Antibody substitutions against an ABC transporter domain-containing protein

The target is an ABC transporter domain-containing protein, or possibly one domain of it. The binder is an antibody Fv with a heavy chain (HC) and a light chain (LC). Nothing here is measured: every structure and every effect on binding is a prediction.

Target sequence: MSNLIEVDNVHYSINENNLIRGVSFGLKENEICHIQGVNGSGKTSLLKIILGIVEPTKGEVHRKDNLKIQFNGHKLPFKGFLTLLQNLKLVLSEDELIDAQKVLEELDLHEKLNLRFSNLSFGQQKKSFFASKLVIKNTQVFVLDEPFVGLDDSTTKFFQEKLQERANDGAAIIITSHIPISMPAKTINI

Starting Fv: VH: DVQLVESGGGLVQPGGSRKLSCAASGFTFHAYDMHWVRQAPEKGLEWVAYIDDFGIIIYYADTVKGRFTISRDNPKNTLFLQMTSLRSEDTAMYYCARAQYGDFYGQWYMDVWGAGTTVTVSS VL: DIQLTQSPASLAVSLGQRVTISCRASESLTYEGYNFLQWYQQKPGQPPKLLIYAASNLHSGVPARFSGSGSGTDFSLNIHPVEEDDIAMYFCQQSFDGLSTFGGGTKLEIK

Co-folded model of the target and the binder:
Amino acid sequence: MSNLIEVDNVHYSINENNLIRGVSFGLKENEICHIQGVNGSGKTSLLKIILGIVEPTKGEVHRKDNLKIQFNGHKLPFKGFLTLLQNLKLVLSEDELIDAQKVLEELDLHEKLNLRFSNLSFGQQKKSFFASKLVIKNTQVFVLDEPFVGLDDSTTKFFQEKLQERANDGAAIIITSHIPISMPAKTINI
Amino acid sequence: DVQLVESGGGLVQPGGSRKLSCAASGFTFHAYDMHWVRQAPEKGLEWVAYIDDFGIIIYYADTVKGRFTISRDNPKNTLFLQMTSLRSEDTAMYYCARAQYGDFYGQWYMDVWGAGTTVTVSS
Amino acid sequence: DIQLTQSPASLAVSLGQRVTISCRASESLTYEGYNFLQWYQQKPGQPPKLLIYAASNLHSGVPARFSGSGSGTDFSLNIHPVEEDDIAMYFCQQSFDGLSTFGGGTKLEIK
Repeated sequence: MSNLIEVDNVHYSINENNLIRGVSFGLKENEICHIQGVNGSGKTSLLKIILGIVEPTKGEVHRKDNLKIQFNGHKLPFKGFLTLLQNLKLVLSEDELIDAQKVLEELDLHEKLNLRFSNLSFGQQKKSFFASKLVIKNTQVFVLDEPFVGLDDSTTKFFQEKLQERANDGAAIIITSHIPISMPAKTINI
Repeated sequence: DVQLVESGGGLVQPGGSRKLSCAASGFTFHAYDMHWVRQAPEKGLEWVAYIDDFGIIIYYADTVKGRFTISRDNPKNTLFLQMTSLRSEDTAMYYCARAQYGDFYGQWYMDVWGAGTTVTVSS
Repeated sequence: DIQLTQSPASLAVSLGQRVTISCRASESLTYEGYNFLQWYQQKPGQPPKLLIYAASNLHSGVPARFSGSGSGTDFSLNIHPVEEDDIAMYFCQQSFDGLSTFGGGTKLEIK
């Protein structure tokens, strides 16, 4: 049994501020890992270290070669001047587009498909972008940075159920959050 | 002090390749999105490429898609622009710029610029 | 892509006068009351320098004689009173959705 990602005694300091103090964990297929901490505690920096973008001050991270990772951060890289449907067509296969439209129907966003993305509320933008990531079938690891911020309770529950389905189907999931999540998950407090 | 210093410019033949570097200092480089902007002689500014702080979200201007690659090495505080299949139209001063965000999601602006490095494509 | 049209392309004014530079976008740059348009100054031989972000917010260290206004598709940069140090090119820039374009520029000279 092998980890997709292994975090070994990772420390990280900025300007003598020790944001991350000896974090260790492994991530396997079917696992959900919740990195919990207050805003400013280093959650995003830890994700950057896990993804190999930033070097830790101490420790190391090992990743399996050629992992298929879907990242959902604070930025929503859909194009505001394109419709929601046009954005989805740019990033999804035909089968994935069908699945995304089903998810959007469940979110009461089907009638928004022909609106420009910039004309959606921020909550609608976030829901639709998150839906587009959830349906990408070849994903081995989801890396989600505060994915539930700005969503109401029912929408949060909906996405957590969908993430659990993806985990049950073999995906591994890393979620940062400053609030508790309701999915069964391994919690790393920082 | 916050500083961006470009290098790697020079004379290159059409069809050639060149890799530009932008060295950052005085700020936490990996916390910022970065841009390349160019300016042909006696011409206006043309946005070229964007890379986010994670190095995952990347955009290119249509004029350079498929020929230019933006990348970053966060441990070394360095931004890169790999240019291939260079054309005479690519002759320009190339600037790197740091993005700053406004109060609303998606508002951004380039608050720090380097002094630029010149690429001349001539036979 | 969103096109930005600046006018005039160039102008010459006397010291102390008011200058208004226009930037017109092919599509609205306003979302929920927020504007996605910037103004930059470029003096001869220098890199661009940010003046105004989000249409009307003065960047730190920029003199109060610069101001920005507008919304939707029509934006303006105002300089009053014009000083000799203001001889430069001025560019508007849209920053919608991570894609960006600049206006063609406006050259300001002093008579």

The site includes helix residues such as Thr44, Lys48, Leu51 and Phe122, strand residues Tyr12 and Phe71, and loops around Ile53, from His74 to Phe81, and at Leu120 and Ser121.

Numbering runs sequentially along each chain and follows no antibody scheme. Binder residues are marked HC or LC, and unmarked residues are the target's. Each mutant is compared with the parent sequence, the best design up to that point.

1. Problem: HC Phe54 in CDR-H2 packs against Thr44, Lys48, Leu51, Ile53 and Phe71, while LC Asp97 in CDR-L3 touches Lys79 and Gly80 and hydrogen-bonds to the backbone of Gly80 and Phe81. In which direction does HC F54Y/LC D97N push predicted binding? Solution: Downward, and the parent sequence stays. The mutant cannot be placed reliably on the target. A hydroxyl may fit poorly in the largely nonpolar pocket, or a neutral amide may hold the backbone less well than a carboxylate; the effects cannot be separated.

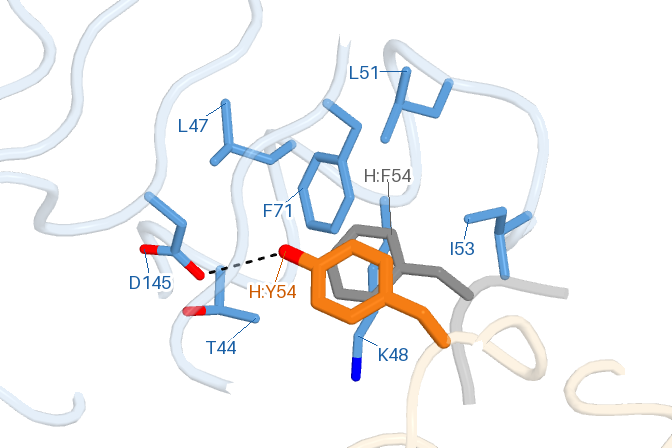
HC F54Y among Thr44, Lys48, Leu51, Ile53 and Phe71, with the old side chain gray, the new one orange and target residues blue. In every panel, a dashed line is a polar contact in that particular model; the discussion ignores those that don't recur across predictions.

2. Problem: LC Leu99 in CDR-L3 only grazes Lys79. How does modelled binding shift, if at all, with LC L99I? Solution: It hardly shifts, so the substitution is not kept. LC Ile99 packs on Phe81 and HC Asp33 gains packing on Lys75, but LC Tyr31 loses its hydrogen bond to Gln125. These changes may roughly cancel.

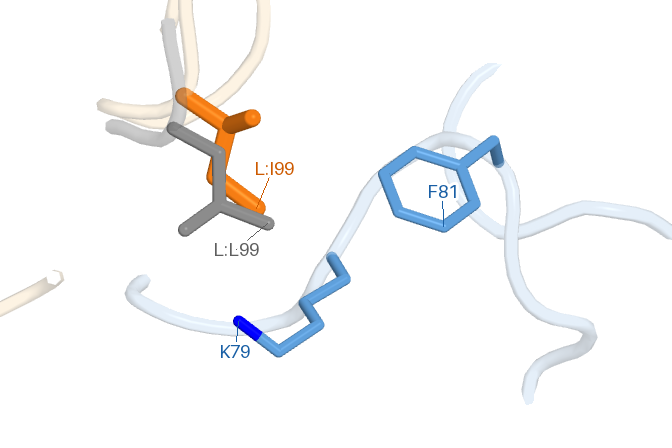
LC L99I beside Lys79 and Phe81.

3. Problem: In CDR-H2, HC Tyr50 brushes Lys75, HC Asp52 packs against it, and HC Ile57 lies on Lys75 and Pro77. What would you expect HC Y50E/D52E/I57D to do to binding strength? Solution: Probably weaken it, and the mutant is dropped. Its position on the target is uncertain. Acids near a lysine look attractive, but HC Asp33 and HC Asp53 already pair with Lys75. More carboxylates may repel one another while giving up nonpolar contact with Pro77.

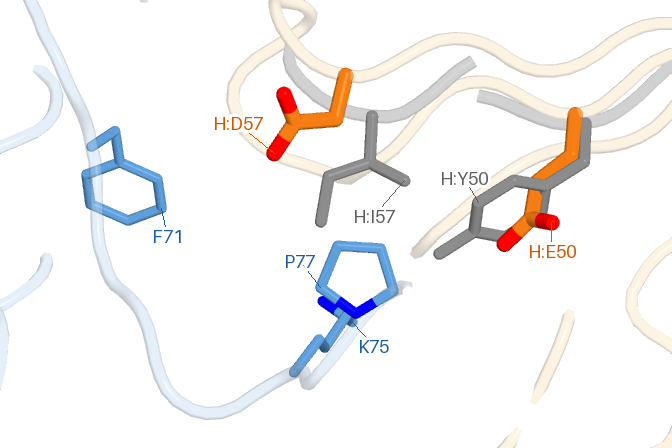
HC I57D and Y50E overlaid on the parent's pose, near Phe71, Lys75 and Pro77.

4. Problem: LC Glu32 in CDR-L1 lightly touches Leu120, Ser121 and Phe122. Is LC E32D predicted to be enhancing, neutral or detrimental for affinity? Solution: About neutral, so LC Glu32 remains. The shorter acid just reaches Phe122. The charge is preserved, and such marginal contacts probably leave little to lose.

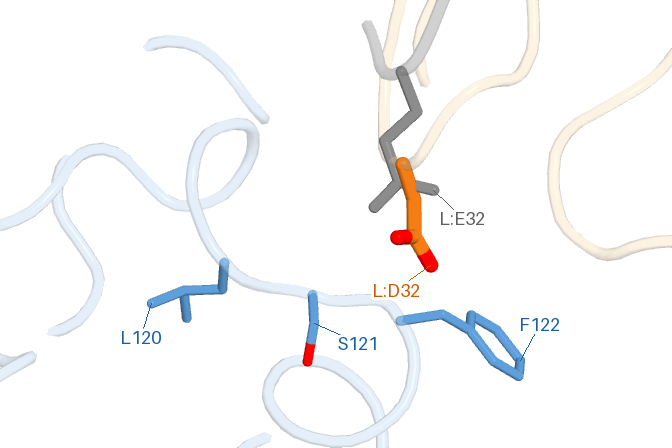
LC E32D next to Leu120, Ser121 and Phe122.

5. Problem: HC Phe54 occupies the pocket by Leu51, Ile53 and Phe71, HC Gly55 has no lasting target contact, and LC Asp97 bonds to the Gly80 and Phe81 backbone. Which way does HC F54E/HC G55S/LC D97V move computed binding? Solution: Downward, and the parent sequence stands. No dependable binding arrangement emerges. Glutamate puts charge among nonpolar groups, and valine's side chain cannot hydrogen-bond. Either could hurt, and the serine's share is unknown.

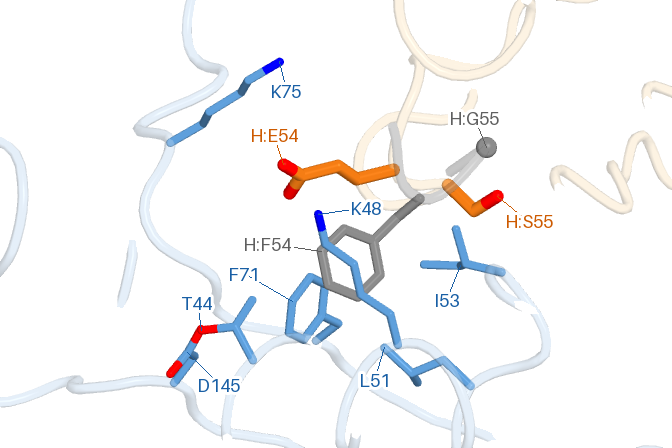
HC F54E and G55S with Lys48, Leu51, Ile53, Phe71 and Lys75.

6. Problem: The ring of HC Phe54 contacts Thr44, Lys48, Leu51, Ile53 and Phe71. Can you tell how predicted binding shifts with HC F54L alone? Solution: It shifts downward, and phenylalanine is retained. The modelled complex is too uncertain to assign contacts. Since leucine is also hydrophobic, the pocket seems to need the ring's size or flat shape as well.

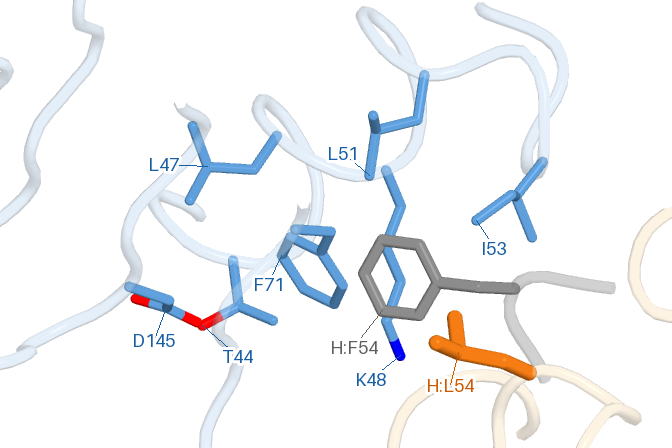
HC F54L among Thr44, Lys48, Leu51, Ile53 and Phe71.

7. Problem: HC Gly55 in CDR-H2 has no side chain and no consistent contact with the target. What do you expect HC G55L to do to the strength of binding? Solution: Probably strengthen it, and this mutant becomes the parent sequence. HC Leu55 only skims Ile53, too little to explain the gain by itself. Replacing a flexible glycine may also steady the loop that carries HC Phe54.

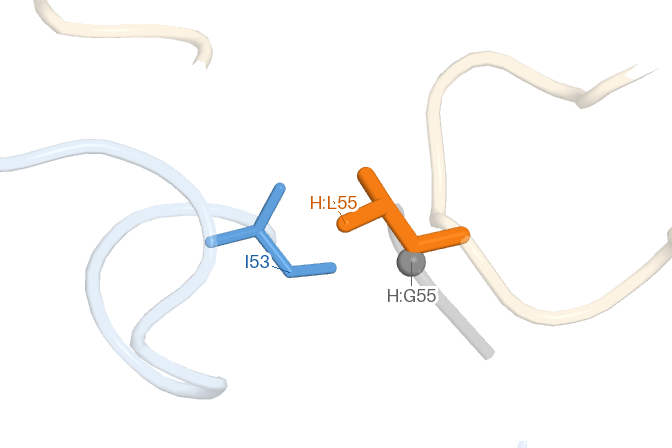
HC G55L beside Ile53.

8. Problem: HC Thr28 in CDR-H1 rests against Ile14. How would you classify the modelled effect of HC T28K on affinity? Solution: Strongly detrimental, so it is discarded. The Fv finds no convincing placement. A long, charged side chain plausibly suits this hydrophobic neighbour much less well than compact threonine does.

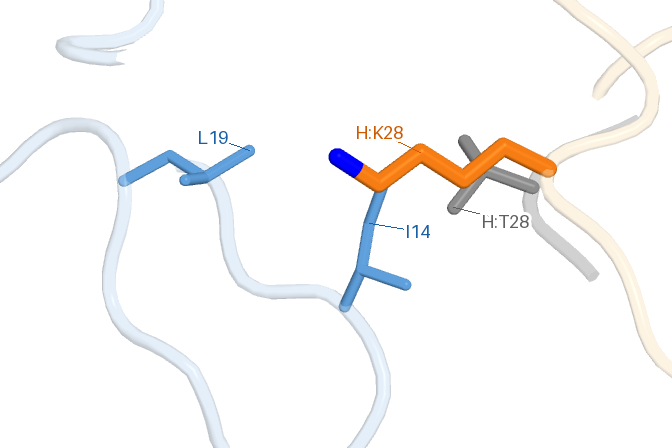
HC T28K near Ile14 and Leu19.

9. Problem: HC Asp53 in CDR-H2 packs on Lys48 and forms salt bridges with Lys48 and Lys75. In which direction does HC D53W push predicted binding? Solution: Sharply downward, leaving the parent sequence unchanged. No trustworthy complex results. Tryptophan cannot balance the lysines' charge, and its bulk probably crowds the space between them.

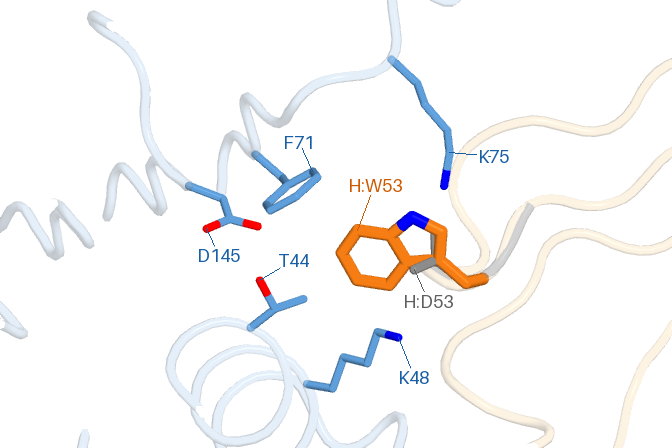
HC D53W superimposed on the parent's pose, with Thr44, Lys48, Phe71, Lys75 and Asp145.

10. Problem: HC Phe54 sits in its pocket, and nearby HC Ile56 shares its contact with Phe71. How does computed binding shift with HC F54V/I56P? Solution: It shifts far downward, and neither substitution is kept. How the mutant would sit is unresolved. Valine likely underfills the pocket and proline may distort CDR-H2, but their separate costs are unknown.

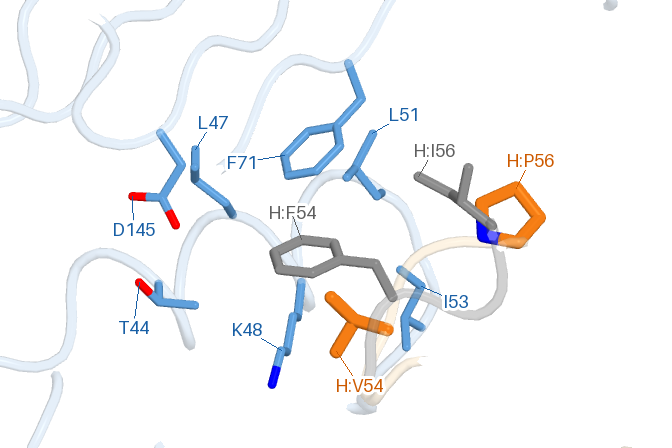
HC F54V/I56P laid over the parent's pose, near Lys48, Leu51, Ile53 and Phe71.

11. Problem: HC Phe104 in CDR-H3 packs on Phe122. LC Tyr31 in CDR-L1 lies along Asn119, Leu120 and Ser121, hydrogen-bonding to the backbone of Leu120 and Ser121. What would you expect of binding strength with HC F104Y/LC Y31K? Solution: Probably a large increase, and this is the new parent sequence. HC Tyr104 hydrogen-bonds to the Phe122 backbone and LC Lys31 to that of Ser118 and Leu120, though HC Tyr59 loses its bond to the Pro77 backbone. Exposed backbone here seems to welcome polar partners, and lysine's ammonium group suits carbonyl oxygens. Neither substitution can be credited alone.

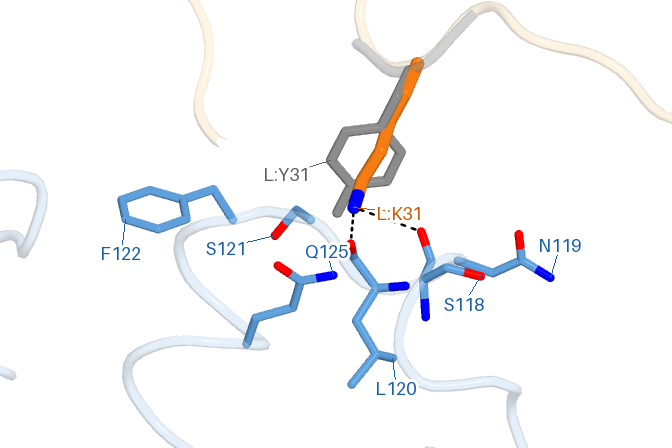
LC Y31K alongside Ser118, Asn119, Leu120, Ser121 and Phe122.

12. Problem: HC Asp33 in CDR-H1 packs on Lys75 and forms a salt bridge with it, HC Tyr59 in CDR-H2 now bonds to the Phe78 backbone, and LC Phe96 in CDR-L3 grazes Ser118 and Asn119. Is HC D33Y/HC Y59F/LC F96L enhancing, neutral or detrimental for predicted affinity? Solution: Strongly detrimental, and the mutant is set aside. HC Tyr33 still packs on Lys75, HC Phe59 touches Lys79 without the hydrogen bond, and LC Leu96 makes no stable contact. HC Asp53 also loses its salt bridge to Lys75. Leaving that lysine unpaired is a likely cost, which a new bond from LC Glu32 to the Phe122 backbone does not offset.

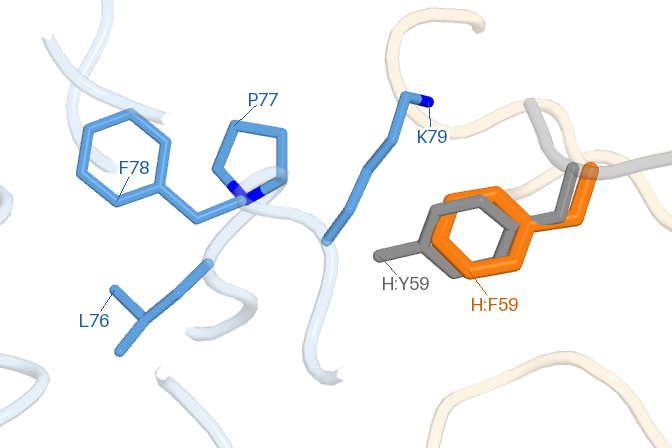
HC Y59F beside Leu76, Pro77, Phe78 and Lys79.

13. Problem: HC Thr28 contacts Ile14, and HC Ile57 covers Lys75 and Pro77. Which way does HC T28H/I57L push modelled binding? Solution: Downward, so the parent sequence holds. Both new residues keep the same partners, and HC Tyr104 gains packing on Phe122. The contacts do not explain the decline, although both substitutions remove a β-branched side chain whose shape may fit better.

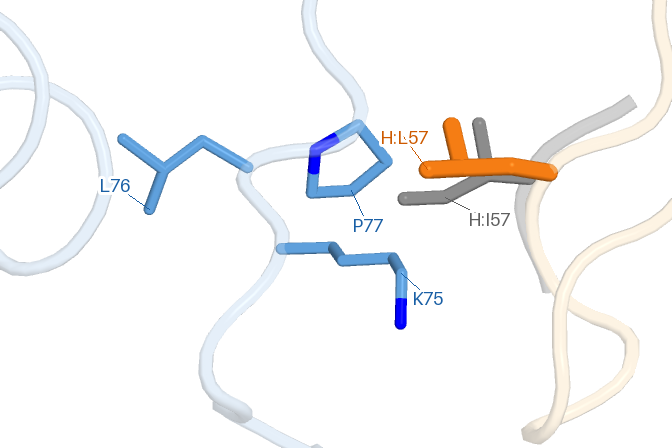
HC I57L against Lys75, Leu76 and Pro77.

14. Problem: In CDR-H3, HC Tyr101 packs on Lys75 and HC Tyr104 bonds to the Phe122 backbone, while LC Leu99 now touches Phe81. How does predicted binding shift with HC Y101F/HC Y104H/LC L99F? Solution: It shifts upward, and all three substitutions enter the parent sequence. HC Phe101 and LC Phe99 keep their positions' partners, while HC His104 packs on Phe122 in place of the hydrogen bond. LC Lys31 and LC Glu32 gain packing on Phe122, and LC Glu32 bonds to its backbone, though HC Tyr105 loses touch with it. A snugger fit around Phe122 and ring contact with Phe81 may both contribute.

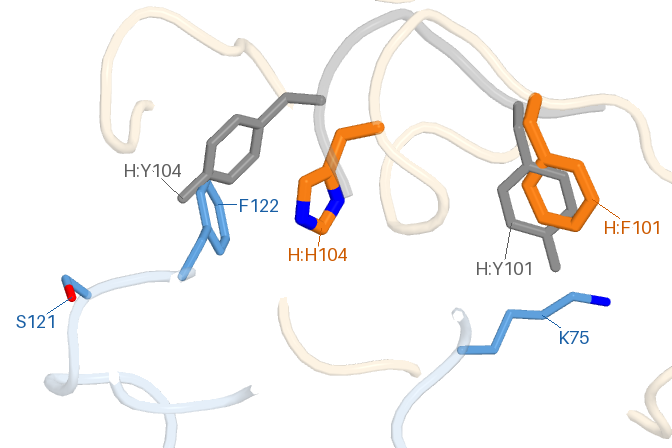
HC Y104H and Y101F with Lys75, Ser121 and Phe122.

15. Problem: HC Asp53 lies against Lys48 and pairs its charge with Lys48 and Lys75. What would you expect HC D53Q to do to binding strength? Solution: Probably weaken it, so aspartate stays. HC Gln53 packs on Lys48 and hydrogen-bonds to it, but the salt bridges are gone. HC Tyr50 gains packing and a hydrogen bond with Lys75, while HC Tyr105 loses its hold on Lys75 and the Leu76 backbone, and LC Tyr34 leaves Phe122. Together with the tryptophan result, this suggests that a compact negative charge matters here.

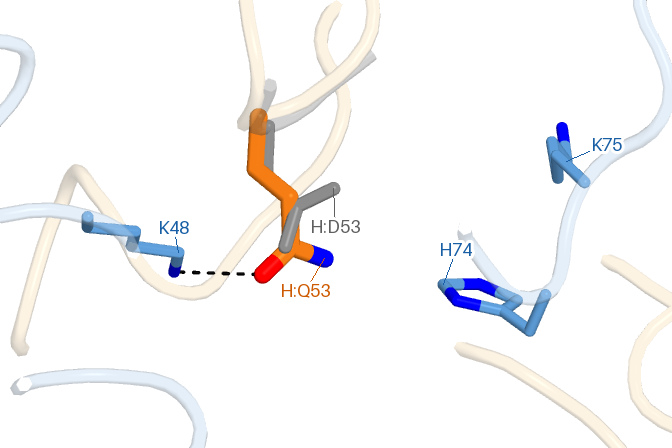
HC D53Q near Lys48, His74 and Lys75.

16. Problem: HC Phe54 is nestled against Thr44, Lys48, Leu51, Ile53 and Phe71. How would you classify the computed effect of HC F54I on affinity? Solution: Strongly detrimental, and it is not adopted. HC Ile54 keeps Lys48, Ile53 and Phe71 but no longer reaches Thr44 or Leu51, and HC Asp53 stops packing on Lys48. As with leucine, an aliphatic side chain apparently cannot fill the space that the ring does.

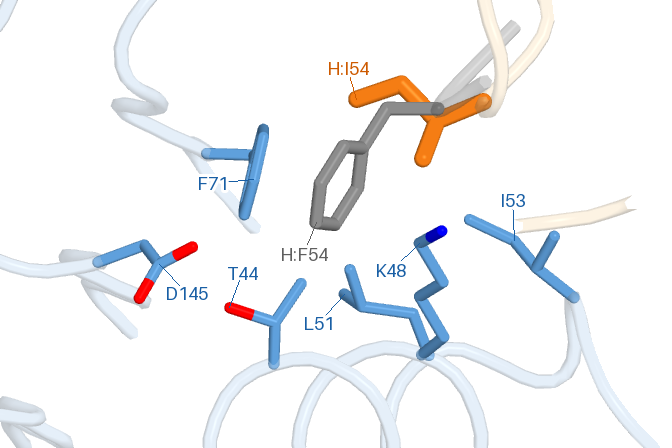
HC F54I among Thr44, Lys48, Leu51, Ile53 and Phe71.

The best design overall is mutant 14, carrying HC G55L/Y101F/F104H and LC Y31K/L99F relative to the start. It is predicted to bind far better than the starting Fv, and its interface is modelled with confidence.

Final Fv: VH: DVQLVESGGGLVQPGGSRKLSCAASGFTFHAYDMHWVRQAPEKGLEWVAYIDDFLIIIYYADTVKGRFTISRDNPKNTLFLQMTSLRSEDTAMYYCARAQFGDHYGQWYMDVWGAGTTVTVSS VL: DIQLTQSPASLAVSLGQRVTISCRASESLTKEGYNFLQWYQQKPGQPPKLLIYAASNLHSGVPARFSGSGSGTDFSLNIHPVEEDDIAMYFCQQSFDGFSTFGGGTKLEIK

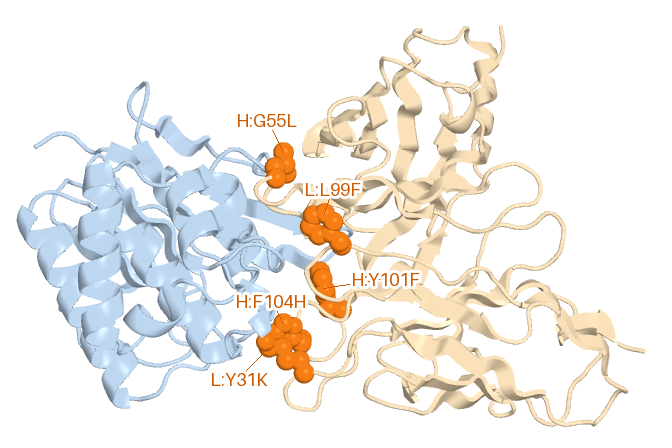
The whole final complex, with the target pale blue, the binder pale orange and side chains that differ from the start as orange spheres.

The predictions favor a heavy-chain core with phenylalanine at HC 54, in the pocket by Leu51, Ile53 and Phe71, and aspartates at HC 33 and HC 53 to pair with Lys75 and, from HC 53, Lys48. Around it, HC His30 hydrogen-bonds to Tyr12 and Lys48, HC Ile56 and HC Ile57 supply nonpolar packing, and HC Phe101 and HC Tyr105 lie against Lys75. Leucine is preferred to glycine at HC 55.

At the other end of the site, they favor polar groups that reach the backbone from Ser118 to Phe122, as LC Lys31 and LC Glu32 do. Rings at HC 104, LC 34 and LC 36 surround Phe122, and LC Phe99 meets Phe81. The gains in this region come from combined substitutions, so individual preferences are less certain.

The predictions argue against replacing the ring at HC 54, neutralizing the aspartates that hold the lysines, crowding further acids into CDR-H2, or putting a long, charged residue at HC 28. Every mutant that replaces LC Asp97 also fares worse, though always alongside a change at HC 54, so its own importance remains open.